Researcher: The target is holo-[acyl-carrier-protein] synthase from the Terrabacteria group, possibly one domain of it, and the binder is a nanobody.

Target sequence: MIKGTGVDIIEISRIEKSLTNEKFVERIFTKKEQEYCNSRKQMAVSSYAARFAAKEAVVKALGTGISGGGLWTDIEILPDDDGAPHVKLYGYFAYIATKRKIYNIFISLSHCKEYAVAQAILEG

Starting nanobody: EVQLVESGGGLVQAGGSLRLFCAASGFTVSDYDMSWLRQAPGKRREWVALITTEGILFYADSVKDRFTISRDNAKNTVSLQMNSLKPEDTAIYFCARITIDEDDDLNPPKVYWGQGTQVTVSS

Backbone model:
Amino acid sequence: MIKGTGVDIIEISRIEKSLTNEKFVERIFTKKEQEYCNSRKQMAVSSYAARFAAKEAVVKALGTGISGGGLWTDIEILPDDDGAPHVKLYGYFAYIATKRKIYNIFISLSHCKEYAVAQAILEG
Amino acid sequence: EVQLVESGGGLVQAGGSLRLFCAASGFTVSDYDMSWLRQAPGKRREWVALITTEGILFYADSVKDRFTISRDNAKNTVSLQMNSLKPEDTAIYFCARITIDEDDDLNPPKVYWGQGTQVTVSS
């Protein structure tokens, strides 16, 4: 059963500017995400932008916002063995998913030169 | 009528321990998911730990293995045992009651919290 959906689109240039701020990077992305995105060299900025959009999409789908004290680093988006993006929830968002009986989260990422977009679908 | 009163805060050296208490009135703590949040100077309030009505425990990654949340139904209290404290744990700690609609209604969680207790960890 679909328990929620979310979508987000972001200007890649906005993320590019924000990536120069160490506090922004540490607040939004886990160390594993930073390592992965930085390894993408010329694709690093779009990889960060896609993950930012994906985190926004997941939060929208959960229906919680972050006002309940959840951290952006409690949503981790890394490629699985096949290279597809996979979502792992920790902390507050893991609690929310448990209470709302969500046991699968599916995301899709895409980008062009100017924009990154992400979609999240929650299944329970 | 609903009140949450936090206590047990204070000044402690890094590596030390503190135990926070949350006395609830106007409701029974075992009927609600109960949580601790904290707010450090200049930062937004962040979630720390939670115990569900079923007794399932959730922790923020930054405090996992150092903090333990527990509930005493007889005293109608919730506690937070904090070990191996770091300067980064310095914050006002709030006890909170959380209500989540478990059905298809995705309204935001409703959170009610007290006035907090200060924890200061000196290096």

Where do they meet?

Modeller: The site centres on a target helix carrying Y92, A94, Y95, I96, T98, K99 and R100, beside a glycine-rich loop. Binder residues D33, L50, T52, F58, I98 and I100 surround target Y95, and binder D33, E54 and E102 form salt bridges with target K99. The nanobody's framework reaches the loop through R44 and W47. Numbering is sequential along each chain and follows no antibody scheme. Every structure and effect on binding here comes from computation rather than experiment.

Researcher: Call the best design so far the parent, with each mutant compared against it. What does P108Y do?

Modeller: P108Y ranks about level with the parent and is not kept. In CDR3, the proline only grazes target G63 and T64, while tyrosine rests against both and G65. However, binder I100 loses target I96 and binder E102 loses its salt bridge, which may offset the gain.

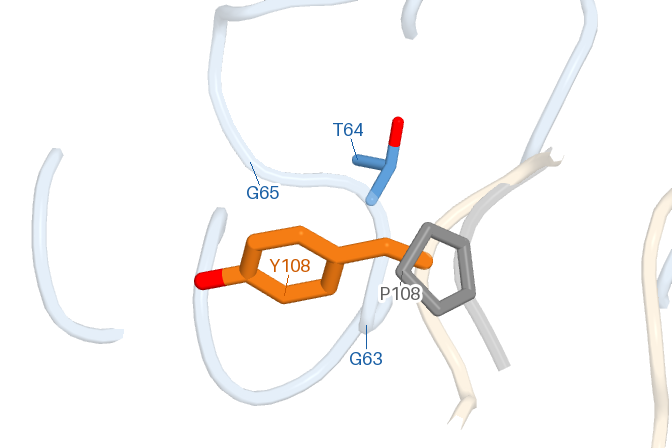
P108Y beside target G63, T64 and G65, with the old side chain gray, the new one orange and target residues blue. Dashes in these pictures mark polar contacts in a single prediction; a bond that most other predictions lack is treated as absent in the text.

Researcher: And Y59H, in CDR2?

Modeller: The predicted effect is neutral, so the parent stays. Histidine, like tyrosine, merely brushes target G91, so exchanging the rings seems to offer little. The salt bridge from binder E102 to target K99 disappears without evident cost.

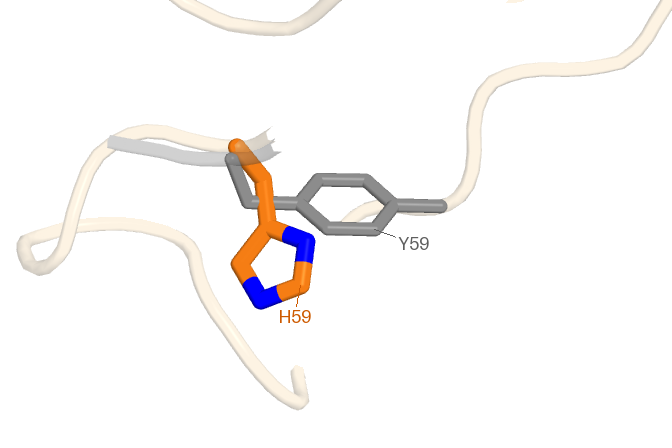
Y59H, with no target residue near enough to be drawn.

Researcher: What about I100V/L106F, both in CDR3?

Modeller: This mutant is predicted to bind more tightly and becomes the parent. Valine, a carbon smaller than isoleucine, still nestles against target Y95, I96, K99 and R100. Phenylalanine keeps leucine's light contact with target G63 and R100 and also skims K3 and A61. Binder E54 loses its salt bridge to target K99. The loop may fit better overall, but neither change can be credited alone.

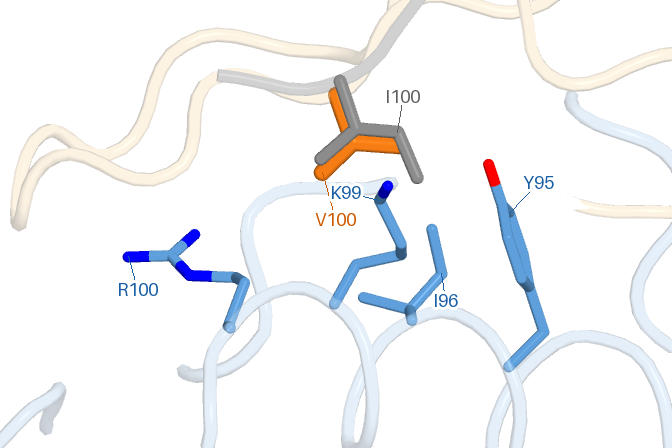
I100V among target Y95, I96, K99 and R100.

Researcher: How does D33E fare on that parent?

Modeller: It ranks far worse, and aspartate stays. This CDR1 residue lies against target Y95, hydrogen-bonds to it and pairs with target K99. The mutant cannot be placed reliably, so its contacts are unknown. Glutamate keeps the charge but adds a methylene, suggesting that the carboxylate's exact reach matters.

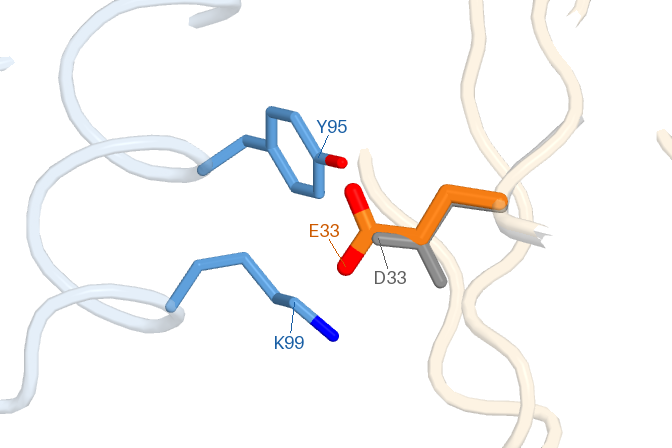
D33E laid onto the parent's pose, with target Y95 and K99.

Researcher: What does Y59H do in the I100V/L106F background?

Modeller: The ranking is again essentially unchanged, and the change is dropped. Either ring makes only glancing contact with target G91, and the other contacts hold steady.

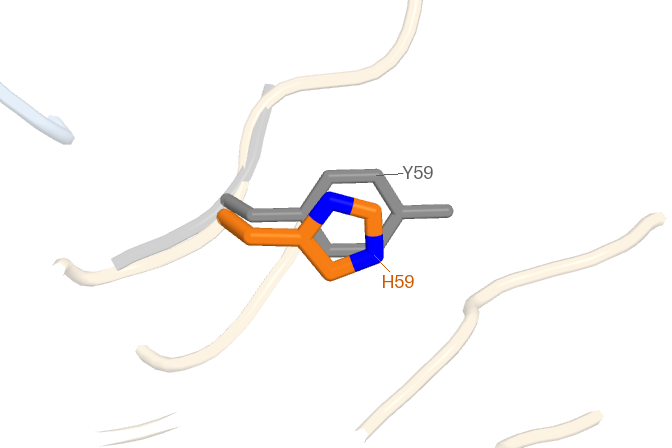
Y59H in close-up, with no target residue within drawing distance.

Researcher: And P108L?

Modeller: P108L is much less likely to bind, by the model, and is set aside. The proline only skims target G63, and the mutant has no dependable pose, so contacts do not explain the drop. Proline's restricted backbone may help shape CDR3 in this parent, although the starting design tolerates tyrosine there.

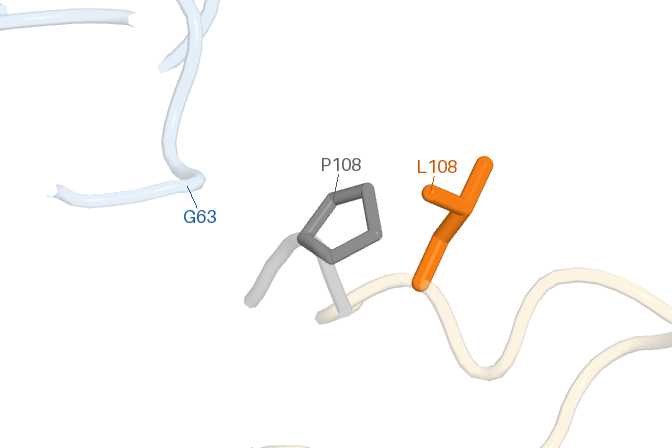
P108L laid onto the parent's pose, near target G63.

Researcher: What happens with D105Y?

Modeller: It ranks about the same, so the parent stands. The CDR3 aspartate has no consistent partner, whereas tyrosine hydrogen-bonds to target K3 and lies against K3 and R100, whose long side chains can support a ring. Binder E102 gains a salt bridge with target K101, and binder D104 a backbone hydrogen bond to target R100, but binder V100 loses target I96. Extra contacts need not mean tighter predicted binding.

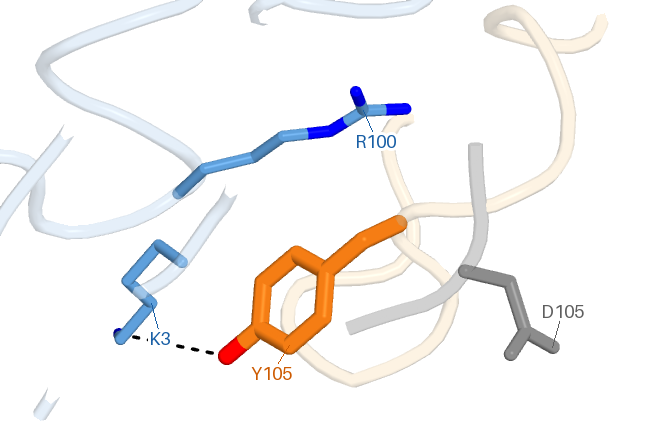
D105Y with target K3 and R100.

Researcher: Further along CDR3, what about P109Q?

Modeller: P109Q is predicted to bind more weakly and is not kept. Glutamine retains proline's contact with target T64 and adds packing and a hydrogen bond with target Y92. Binder P108 settles against target G63, while binder V100 parts from target I96. Losing proline's rigidity may cost more than the new bond returns.

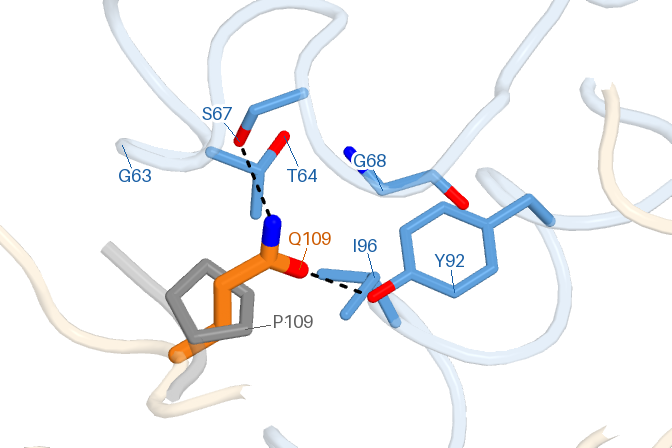
P109Q amid target G63, T64, S67, G68, Y92 and I96.

Researcher: And P108F?

Modeller: The predicted effect is strongly negative, so proline stays. Its faint contact with target G63 explains little, and the mutant yields no trustworthy arrangement. Bulk alone is an unlikely cause, given the neutral tyrosine. Leucine and phenylalanine both enter a parent carrying I100V/L106F, so the background may matter, as might tyrosine's hydroxyl.

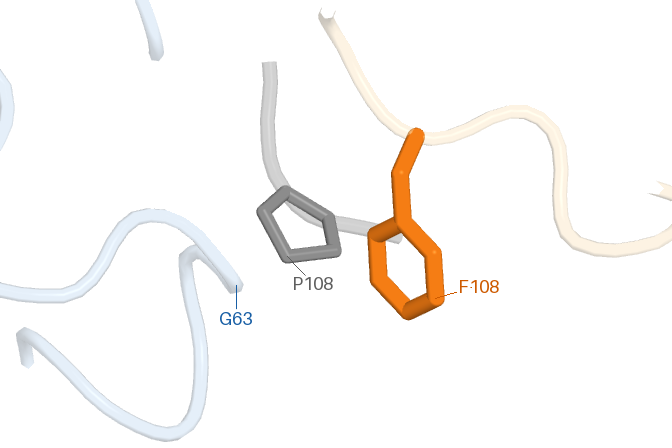
P108F superimposed on the parent's pose, beside target G63.

Researcher: What does D33S/V100K do?

Modeller: It ranks far lower and is discarded, with no reliable pose to inspect. Serine removes the charge that pairs with target K99. Lysine puts a positive charge where valine meets target Y95, I96 and the already positive K99 and R100. Lost attraction and added repulsion are both plausible, but this mutant cannot separate them.

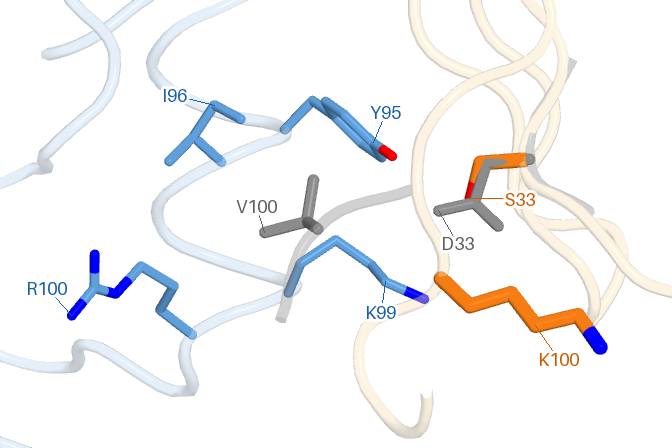
D33S/V100K laid onto the parent's pose, with target Y95, I96, K99 and R100.

Researcher: How about V100A/F106D?

Modeller: That pair is predicted to bind much more weakly, and the parent stays. The model cannot settle on a complex. Alanine probably fills less of valine's space against the target helix, while aspartate replaces a ring skimming target K3, A61, G63 and R100 with a small group that prefers water. Either loss of nonpolar surface could be responsible.

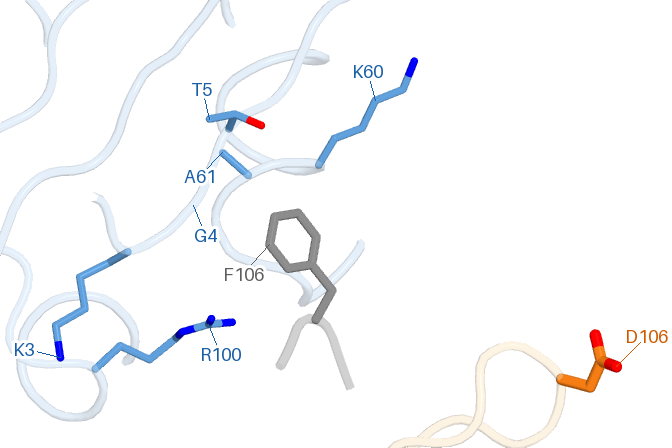
F106D laid onto the parent's pose, near target K3, K60, A61 and R100.

Researcher: And F106S by itself?

Modeller: F106S ranks worse, so phenylalanine is retained. Serine sustains none of the ring's light contacts, and binder V100 loses target I96. This suggests that a large side chain here helps seat CDR3, even while touching the target only lightly.

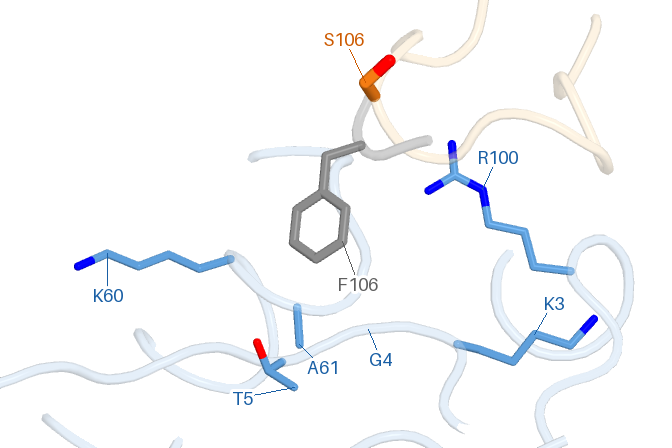
F106S with target K3, G4, T5, K60, A61 and R100.

Researcher: What is the outcome for E102S/P109R?

Modeller: By the model it is far less likely to bind, and neither change is kept. In the parent, binder E102 just brushes target K99 and K101, and binder P109 rests on target T64. The mutant's placement is too uncertain to read. Making CDR3 more positive near target lysines could hurt, as could removing the proline.

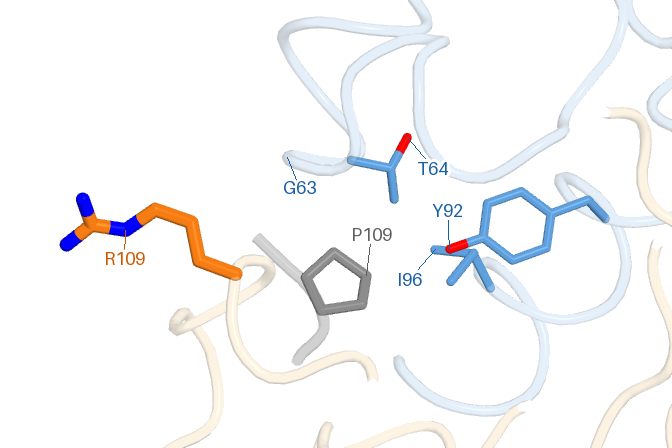
P109R laid onto the parent's pose, with target G63, T64, Y92 and I96.

Researcher: And D33Q/L50M?

Modeller: It ranks far below the parent and is dropped, again without a credible pose. Both original residues touch target Y95. Glutamine cannot form aspartate's salt bridge with target K99, and methionine alters the shape CDR2 presents to the ring. The result fits a need for aspartate at binder position 33, though the share due to L50M is unknown.

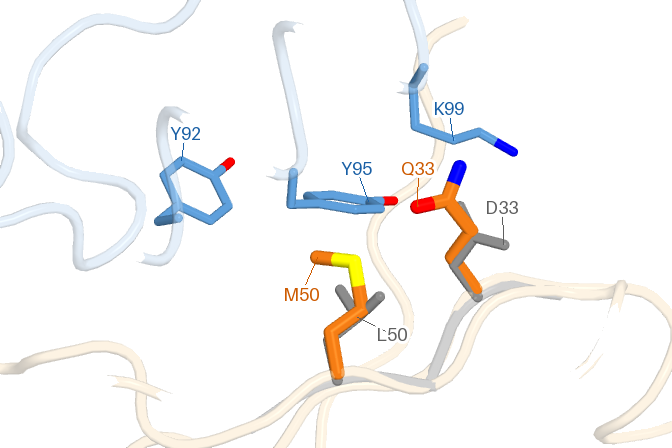
D33Q/L50M superimposed on the parent's pose, with target Y92, Y95 and K99.

Researcher: What about D105W/F106Y?

Modeller: Predicted binding is about unchanged, so the parent remains. Tryptophan lies against target K3 and R100, where aspartate has no steady contact, while tyrosine keeps only G63 among phenylalanine's faint target contacts. As with D105Y, binder E102 pairs with target K101, binder D104 makes a backbone hydrogen bond to target R100, and binder V100 loses target I96. Binder P109 trades target T64 for I96. The gains and losses appear to cancel.

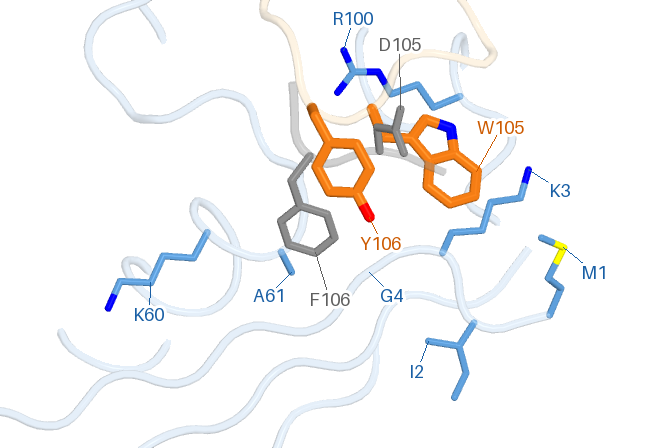
D105W/F106Y near target residues including K3, K60, A61 and R100.

Researcher: Back in CDR2, what does Y59N do?

Modeller: Y59N ranks higher and becomes the parent. Where tyrosine only grazes target G91, asparagine makes a backbone-to-backbone hydrogen bond with it, and the pose shifts. Binder F58 takes over packing against target G91 from binder W47, which gains a hydrogen bond to the backbone of target G68. Binder D61 gains a backbone hydrogen bond to target D74, while binder V100 and P109 lose target I96 and T64, respectively. Since histidine has no such effect, a smaller side chain without a ring may let the backbones approach.

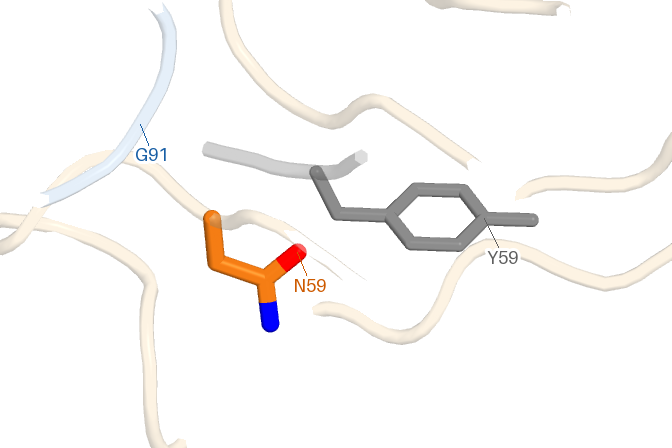
Y59N beside target G91.

Researcher: And V100M on that parent?

Modeller: The predicted effect is positive, and the change is kept. In the shifted pose, valine touches target Y95 and K99, while methionine holds both and regains I96. Its longer, flexible, nonpolar side chain probably spans the gap. Binder L50 also gains contact with target G91, and binder P109 with target Y92.

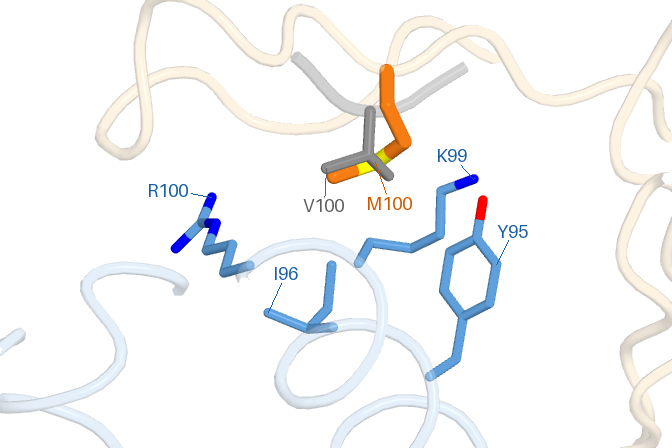
V100M among target Y95, I96, K99 and R100.

Researcher: Which design is best overall?

Modeller: The one carrying Y59N/I100M/L106F relative to the start. It ranks far better than the starting design, and its predicted interface is confident.

Its sequence: EVQLVESGGGLVQAGGSLRLFCAASGFTVSDYDMSWLRQAPGKRREWVALITTEGILFNADSVKDRFTISRDNAKNTVSLQMNSLKPEDTAIYFCARITMDEDDDFNPPKVYWGQGTQVTVSS

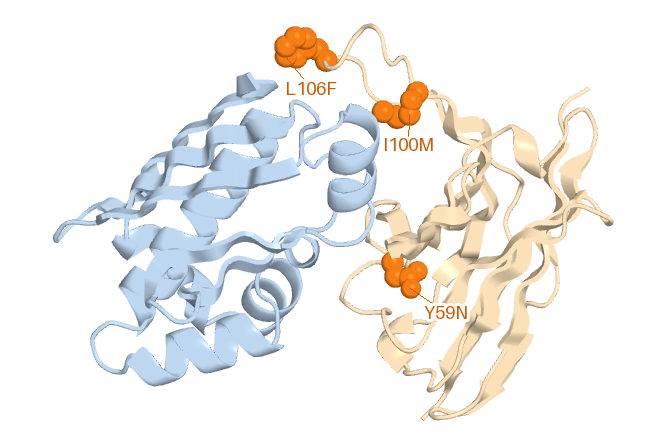
The whole final complex, with the target pale blue, the binder pale orange and side chains that differ from the start as orange spheres.

Researcher: So what does this target want from a binder?

Modeller: The predictions favor enclosing target Y95 with binder D33, L50, T52, F58, I98 and M100. Position 33 appears to need a short acid that engages both target Y95 and K99, and position 100 a nonpolar side chain long enough to reach target I96. Alongside, binder W47 and N59 make backbone bonds with target G69 and G91, with asparagine preferred to either ring tried at 59. In CDR3, the predictions favor a large hydrophobic residue at 106 and keeping the prolines at 108 and 109.

They disfavor lengthening D33 or shrinking F106 to a small polar residue. Mutants that remove the charge at 33 or add positive charge to CDR3 also rank far lower, though that evidence comes only from paired changes. Aromatic rings at binder position 105 add contacts without improving predicted binding.